# Editing an antibody Fv against 4-oxalocrotonate tautomerase

The target was 4-oxalocrotonate tautomerase: MAQIKIYGVREQLNPVKEQLSEVIHSCVVDAFELPADKKFHRFFPMSREDFRFPDGRTDRYTVIEISIFEGRTVEAKKQLIRLLFERIQHTLHVSSQDVEITIFETPQHNWGIRGLPGDELALGYKVNI

The starting Fv, numbered sequentially along each chain: VH: EVQLVQSGAEVKKPGSSVKVSCKASGYSFKSARYSWVRQAPGQGLEWMGVIIPIFNITNYAQKFQGRVTITADESTSTAYMELSSLRSEDTAVYYCARNGEFSAFNLAYWGQGTLVTVSS VL: NFMLTQPHSVSESPGKTVTISCTRSSGSITEQTVQWYQQRPGSAPTTVIYEDSKRPSGVPDRFSGSIDSSSNSASLTISGLKTEDEADYYCQSRDLPTSAIVFGGGTKLTVL

Modelled complex:
Amino acid sequence: MAQIKIYGVREQLNPVKEQLSEVIHSCVVDAFELPADKKFHRFFPMSREDFRFPDGRTDRYTVIEISIFEGRTVEAKKQLIRLLFERIQHTLHVSSQDVEITIFETPQHNWGIRGLPGDELALGYKVNI
Amino acid sequence: EVQLVQSGAEVKKPGSSVKVSCKASGYSFKSARYSWVRQAPGQGLEWMGVIIPIFNITNYAQKFQGRVTITADESTSTAYMELSSLRSEDTAVYYCARNGEFSAFNLAYWGQGTLVTVSS
Amino acid sequence: NFMLTQPHSVSESPGKTVTISCTRSSGSITEQTVQWYQQRPGSAPTTVIYEDSKRPSGVPDRFSGSIDSSSNSASLTISGLKTEDEADYYCQSRDLPTSAIVFGGGTKLTVL
């Protein structure tokens, strides 16, 4: 499971959100071997006055927050981060200086999915890689 | 249903190039992943690389880096593999393969294969 | 990167059980999922096991896959062997840092 929130300036984010969603999911699939059809993304297009960032970023500044089950390897999480910078720049031409990423890990029993605690689900994919 | 139909057999001289096509039918050409895998006579399977057409992202096996080019044409739903500077060791059956709907790394659908013979 | 090592050949009688091993040379076998392919002469490979132990639709339940982390290996087990199971079998995994697909060397199964 990967629940993803994407924040940016409305005028810059809205035109690319469908393409950005696909790019982000491709990275999660490659890093974590998640199902290609399990995309859980929420976009937060924000007004310029509500979205503050330091000098050295542009209006293309994008924040990505990724919530996952605890237990992925350090190398898989680092690979996710590398792929995100690489593919967002390749496909959308957003500089790595304008992308920031945080991964939040939560124990599987702290998730509620399809009416059950997450550790009580039969999942169709590995969660420890 | 997904079908992958490859171009016909080719005979090539050393030092030349070959370009094999793989026409996909069914749904979702652009959103799938297409790998190229070869098999020399009497030998095992060898992965050459992959394309993700929706992003035009390629990844090549180190052994083939610099000699292989994988491309896709969305308008014809066709993936291509071009291998340059051919040697006799490149004589093989070349397969294209596509991932399954729910597994990115299961090569669920395979083309019929294209025999490429490199001889003087 | 790593290699996947399989026995060159295995044989067993009809009705018996065979196990084909797939040993990863460096890094953990559990790092990425393992797929298994069957290839009959003159044909393209077909998947018999994906994601370590799952069977595609149409693959008999006498085919099973497993992982043994202590020996750093995957196994394909075929019970109730039939003559139609005679084929080459390949394991496959993926190198995470490079995203490269890696095949084992292949195993010729003979049903005597």
């Amino acid at each position: 499971m990967a629940q993803i929130k994407i924040y940016g300036v409305r005028e810059q984010l809205n035109p690319v959100k469908e393409q950005l969603s696909e790019v982000i999911h491709s990275c999660v699939v490659d890093a974590f071997e998640l199902p290609a059809d399990k995309k859980f993304h929420r976009f937060f297009p924000m007004s310029r006055e509500d979205f503050r960032f330091p000098d050295g970023r542009t209006d293309r500044y994008t924040v990505i927050e990724i919530s996952i089950f605890e237990g992925r390897t350090v190398e898989a999480k680092k690979q996710l981060i590398r792929l995100l910078f690489e593919r967002i720049q390749h496909t959308l031409h957003v500089s790595s200086q304008d992308v920031e990423i945080t991964i939040f890990e939560t124990p599987q029993h702290n998730w509620g999915i399809r009416g059950l605690p997450g550790d009580e689900l039969a999942l169709g994919y590995k969660v420890n890689i | 249903e997904v079908q992958l139909v490859q171009s016909g057999a080719e005979v090539k001289k050393p030092g030349s190039s070959v370009k094999v096509s793989c026409k996909a039918s069914g749904y979702s050409f652009k959103s799938a992943r297409y790998s190229w895998v070869r098999q020399a006579p009497g030998q095992g399977l060898e992965w050459m690389g992959v394309i993700i057409p929706i992003f035009n992202i390629t990844n090549y096996a180190q052994k083939f880096q610099g000699r292989v080019t994988i491309t896709a044409d969305e308008s014809t739903s066709t993936a291509y593999m071009e291998l340059s500077s051919l040697r006799s060791e490149d004589t093989a059956v070349y397969y294209c393969a596509r991932n399954g709907e729910f597994s990115a790394f299961n090569l669920a659908y395979w083309g019929q294969g294209t025999l490429v013979t490199v001889s003087s | 990167n790593f290699m996947l090592t399989q026995p060159h050949s295995v044989s067993e009688s009809p009705g018996k059980t065979v196990t084909i091993s797939c040993t990863r040379s460096s890094g953990s076998i559990t790092e990425q999922t393992v797929q298994w392919y069957q290839q009959r002469p003159g044909s393209a490979p077909t998947t018999v096991i994906y994601e370590d132990s799952k069977r595609p639709s149409g693959v008999p339940d006498r085919f099973s896959g497993s992982i043994d982390s202590s020996s750093n290996s995957a196994s394909l087990t075929i019970s109730g062997l039939k003559t139609e199971d005679e084929a080459d079998y390949y394991c496959q995994s993926r190198d995470l840092p490079t995203s490269a697909i890696v095949f084992g060397g292949g195993t010729k199964l003979t049903v005597l």

All structures and outcomes here were predicted by a model rather than measured, so real binding may differ.

## Step 1: light-chain K54->Y

Light-chain K54->Y was predicted to be strongly deleterious. This CDR-L2 lysine had hydrogen-bonded to the backbone of target G124, and the tyrosine variant could not be placed reliably on the target. A rigid ring may be unable to reproduce the reach of a flexible amine.

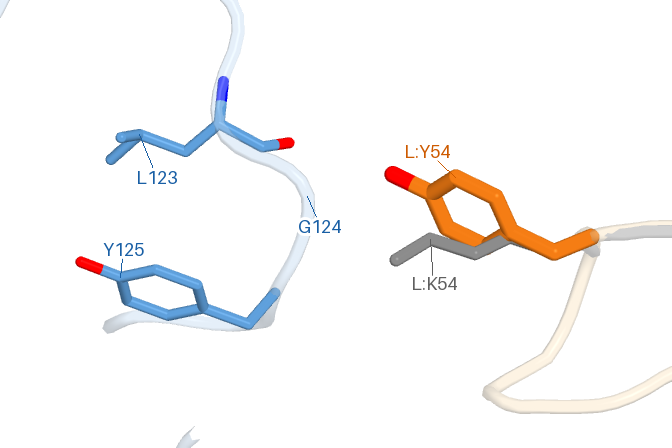
Light-chain K54->Y overlaid on the earlier pose, with the old side chain gray, the new one orange, and target L123, G124 and Y125 blue. In every panel, a dashed line is a polar contact in that particular model; a bond that most other predictions lack is treated as absent in the text.

## Step 2: light-chain R94->Y

With light-chain R94->Y, the modelled interface deteriorated. The CDR-L3 arginine had rested against target D30 and hydrogen-bonded to its backbone, whereas tyrosine left the binding geometry uncertain. Losing a positive charge beside an acidic residue was a plausible cause.

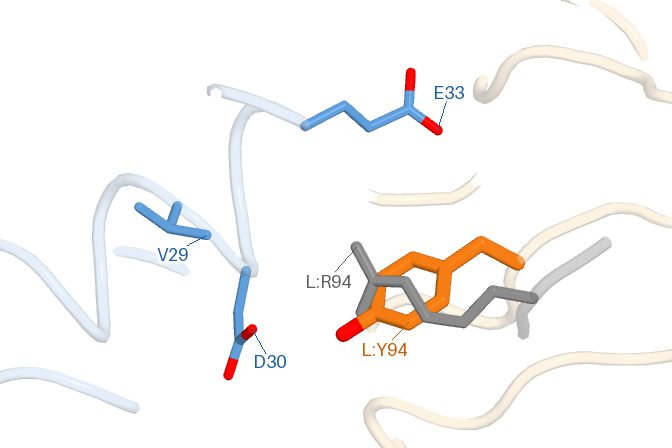
Light-chain R94->Y beside target V29, D30 and E33.

## Step 3: heavy-chain I54->V and I57->L, light-chain L96->D

Together, heavy-chain I54->V, heavy-chain I57->L and light-chain L96->D were predicted to impair binding severely. In heavy-chain CDR-H2, I54 had made no consistent contact, while I57 had lain against target R87 and H90. Light-chain L96 had nestled among target A31, E75, A76 and Q79.

No dependable complex emerged. Putting a carboxylate near target E75 looked unfavorable, but the combined result could not be blamed on any single edit.

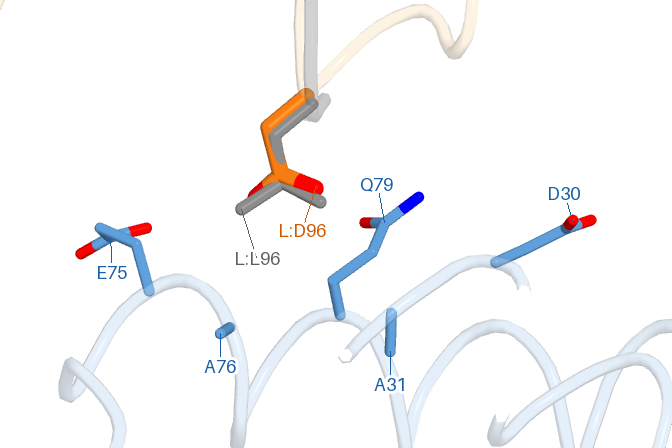
Light-chain L96->D overlaid on the earlier pose, among target A31, E75, A76 and Q79.

## Step 4: light-chain K54->T

The edit light-chain K54->T was predicted to be very harmful. Threonine can donate a hydrogen bond, but was probably too short to reach the target G124 backbone as lysine had, and the variant's placement was unclear. Since the larger tyrosine also fared badly, this position seemed to need lysine's flexible reach, its charge, or both.

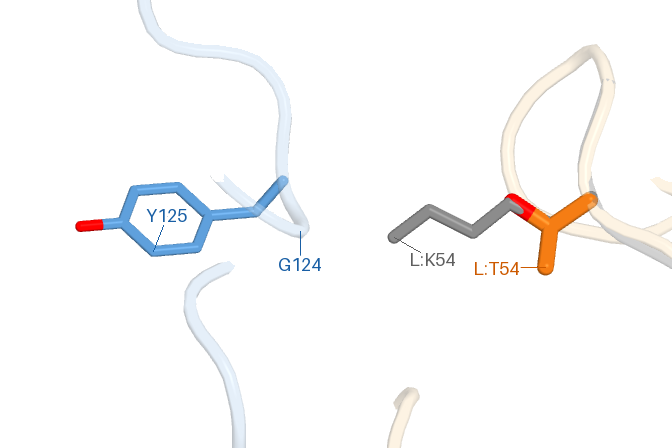
Light-chain K54->T superimposed on the earlier pose, near target G124 and Y125.

## Step 5: light-chain L96->I

The modelled interface deteriorated sharply with light-chain L96->I. The CDR-L3 leucine had fitted against target A31, E75, A76 and Q79, with its backbone hydrogen-bonded to Q79. Isoleucine gave no trustworthy arrangement. It is equally large and similarly hydrophobic but branches closer to the backbone, which suggested that shape mattered here.

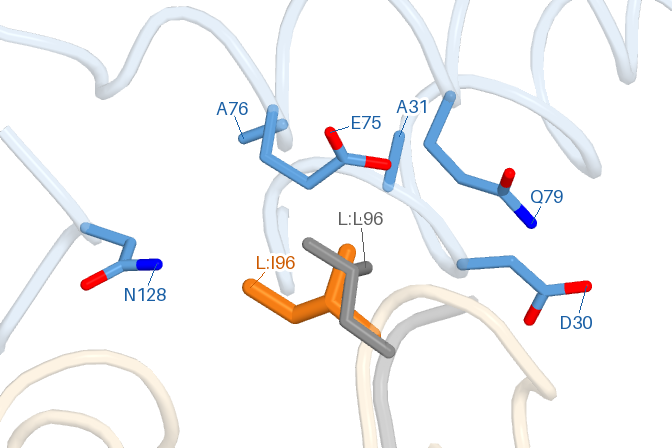
Light-chain L96->I among target A31, E75, A76 and Q79.

## Step 6: heavy-chain R33->Y

Heavy-chain R33->Y was predicted to impair binding greatly. The CDR-H1 arginine had formed a salt bridge with target D30, although it also sat near the like charge of target R87. With neutral tyrosine, the complex was poorly defined, so the attraction had probably outweighed the repulsion.

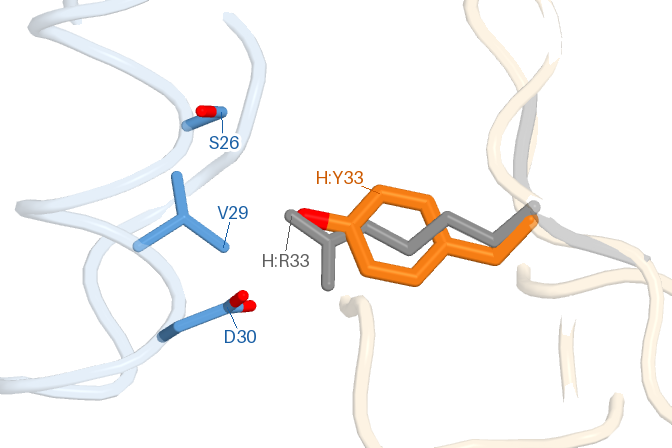
Heavy-chain R33->Y overlaid on the earlier pose, beside target S26, V29 and D30.

## Step 7: light-chain R94->P

A strongly deleterious effect was predicted for light-chain R94->P. Proline cannot donate the hydrogen bond that arginine had made to the target D30 backbone, and no reliable binding mode appeared. Like tyrosine, it removed the charge, and its constrained ring may also have distorted CDR-L3.

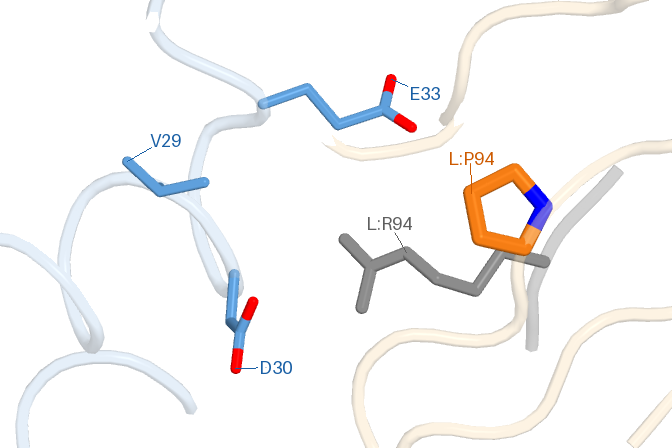
Light-chain R94->P superimposed on the earlier pose, near target V29, D30 and E33.

## Step 8: heavy-chain A104->L

Heavy-chain A104->L was predicted to be highly harmful. This CDR-H3 alanine had only grazed target V29, and with leucine the Fv had no well-defined position. The larger side chain may have crowded the target or its own loop. The starting Fv remained the best design so far.

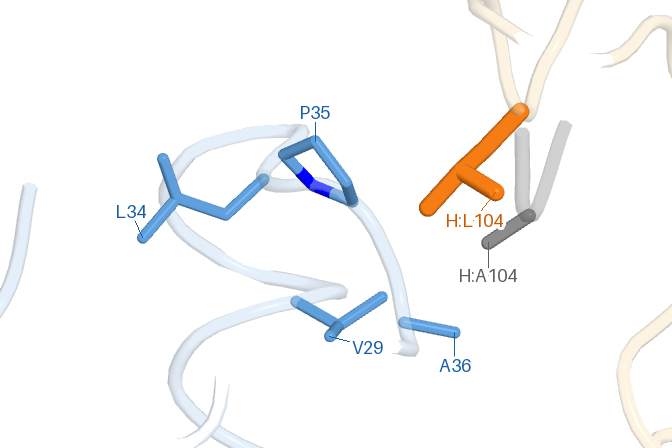
Heavy-chain A104->L near target V29, L34, P35 and A36.

## Step 9: heavy-chain F55->L

With heavy-chain F55->L, the modelled interface improved greatly, and this became the best design so far. The CDR-H2 phenylalanine had leaned on E22, V23 and S26 of a target helix, and leucine kept the E22 and V23 contacts.

Elsewhere, heavy-chain I54 came to rest against target E22, and heavy-chain F102 gained a backbone-to-backbone hydrogen bond with target A36. The smaller hydrophobic side chain may have let the heavy-chain loops settle more snugly.

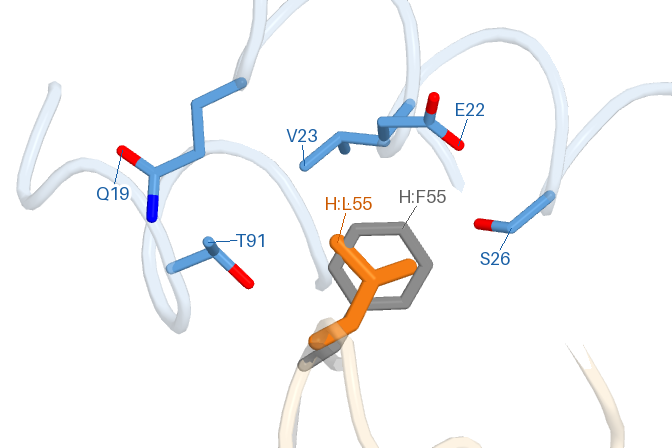
Heavy-chain F55->L beside target E22, V23, S26 and T91.

## Step 10: heavy-chain N56->H

Heavy-chain N56->H was predicted to be neutral and was not kept. Both residues hydrogen-bonded to target H90 through the CDR-H2 backbone, which probably explained why exchanging the side chain mattered little.

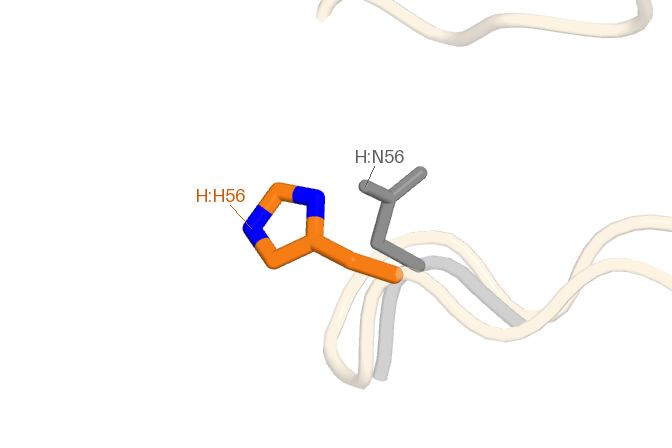
Heavy-chain N56->H, with no target residue near enough to draw.

## Step 11: heavy-chain F105->R

The edit heavy-chain F105->R was predicted to impair binding badly. The CDR-H3 ring had lain across target V29, D30 and E33, while arginine yielded no convincing complex. Nearby acids evidently did not guarantee a good site for a cation, perhaps because heavy-chain R33 and light-chain R94 already engaged target D30.

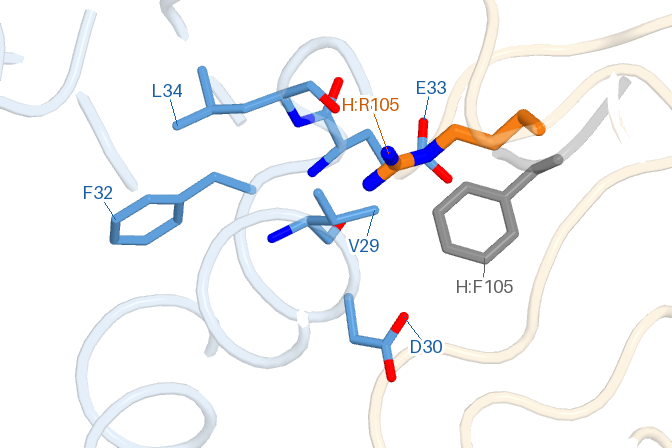
Heavy-chain F105->R overlaid on the earlier pose, near target V29, D30 and E33.

## Step 12: heavy-chain F105->W

Heavy-chain F105->W was predicted to be deleterious. Tryptophan still met target D30 and E33 but lost the contact with V29, and the backbone hydrogen bond between heavy-chain F102 and target A36 disappeared. The bulkier ring may have nudged CDR-H3 out of position.

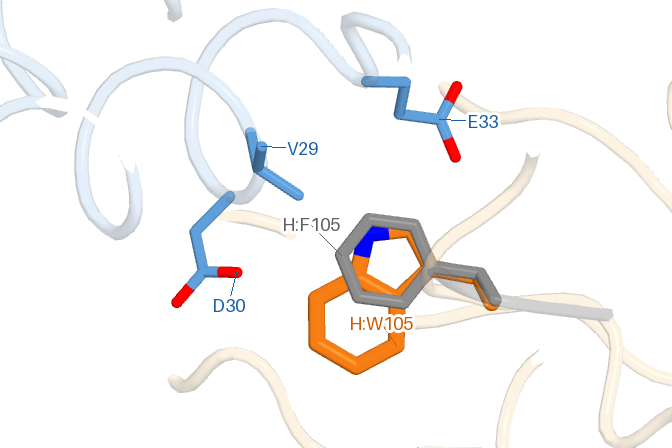
Heavy-chain F105->W beside target V29, D30 and E33.

## Step 13: heavy-chain E101->Q

Heavy-chain E101->Q was predicted to be harmless, but offered no clear gain and was not carried forward. Either residue in this CDR-H3 position only brushed target A36 and D37. The glutamate was probably too peripheral for removing its charge to relieve much repulsion from D37.

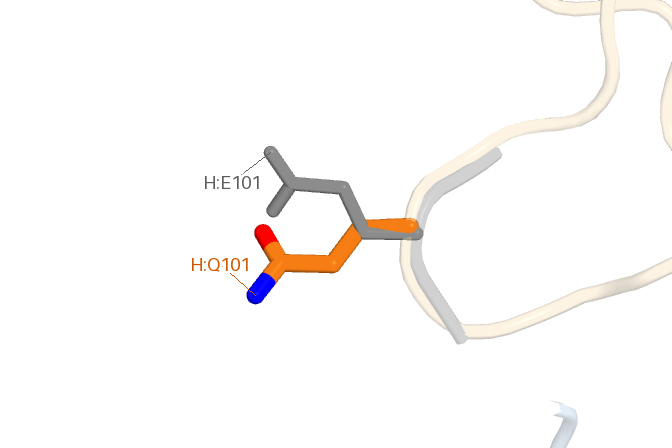
Heavy-chain E101->Q, with no target residue within drawing distance.

## Step 14: heavy-chain F102->T

Heavy-chain F102->T was predicted to be beneficial, and it joined heavy-chain F55->L in the best design so far. Threonine preserved both the CDR-H3 backbone hydrogen bond to target A36 and the packing against D37. An aromatic ring seemed unnecessary at this target loop, although the unchanged contacts did not explain the gain.

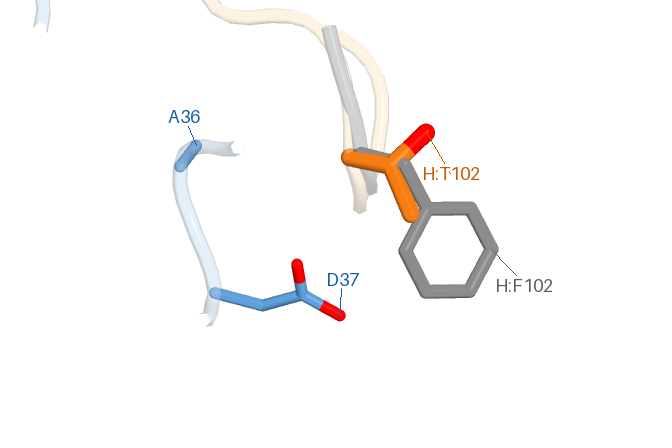
Heavy-chain F102->T next to target A36 and D37.

## Step 15: heavy-chain I57->L and F105->A, light-chain P97->I

The combination of heavy-chain I57->L, heavy-chain F105->A and light-chain P97->I was predicted to improve binding, and all were kept. Heavy-chain I57 had by then been resting only on target R87, whereas leucine reached H90 too. Heavy-chain A105 gave up the ring's packing and merely skimmed target E33. Light-chain I97 retained proline's backbone hydrogen bond to target Q79.

Light-chain R94 also gained a salt bridge with target D30. Removing the ring may have made room for it, consistent with the poor results for bulky arginine and tryptophan at heavy-chain position 105. However, none of these edits was tested alone.

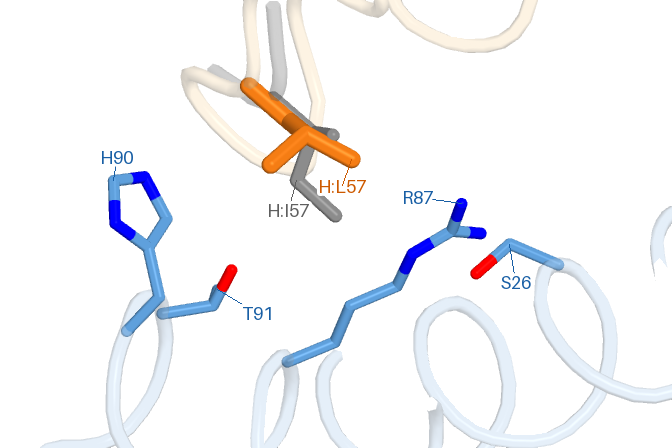
Heavy-chain I57->L near target S26, R87, H90 and T91.

## The best design and what the predictions favored

The overall best design came from step 15: VH: EVQLVQSGAEVKKPGSSVKVSCKASGYSFKSARYSWVRQAPGQGLEWMGVIIPILNLTNYAQKFQGRVTITADESTSTAYMELSSLRSEDTAVYYCARNGETSAANLAYWGQGTLVTVSS VL: NFMLTQPHSVSESPGKTVTISCTRSSGSITEQTVQWYQQRPGSAPTTVIYEDSKRPSGVPDRFSGSIDSSSNSASLTISGLKTEDEADYYCQSRDLITSAIVFGGGTKLTVL

It carried heavy-chain F55->L, I57->L, F102->T and F105->A, plus light-chain P97->I. Its interface was modelled with confidence and was predicted to be far better than that of the starting Fv.

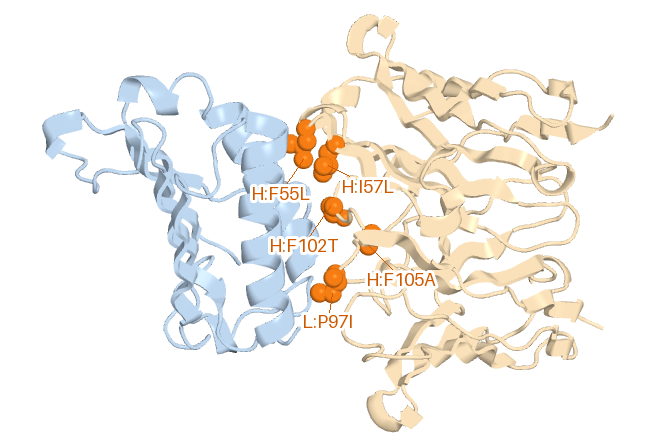
The whole final complex, with the target pale blue, the binder pale orange, and side chains that differ from the start as orange spheres.

The predictions favored arginines facing the target's acidic patch: heavy-chain R33 paired with D30, and light-chain R94 with D30 and E33. Light-chain Q32 and T33 also engaged target E33. Near the target's C-terminus, light-chain K54 reached the G124 backbone, while light-chain T30 and D52 held target K126. Light-chain T30, Q32, T33 and D52 were never varied, so their preferences remained unknown.

Against the target's helices, the favored side chain was leucine: light-chain L96 among target A31, E75, A76 and Q79, heavy-chain L55 on target E22 and V23, and, less certainly, heavy-chain L57 on target R87 and H90. Positions that bonded through their backbone, namely heavy-chain 56 and 102 and light-chain 97, tolerated the replacements tried, with threonine preferred over phenylalanine at heavy-chain 102.

The predictions argued against replacing the positive side chains at heavy-chain 33 and light-chain 54 and 94, reshaping light-chain L96 even to isoleucine, or adding bulk at heavy-chain 104 and 105, where the best design had alanines.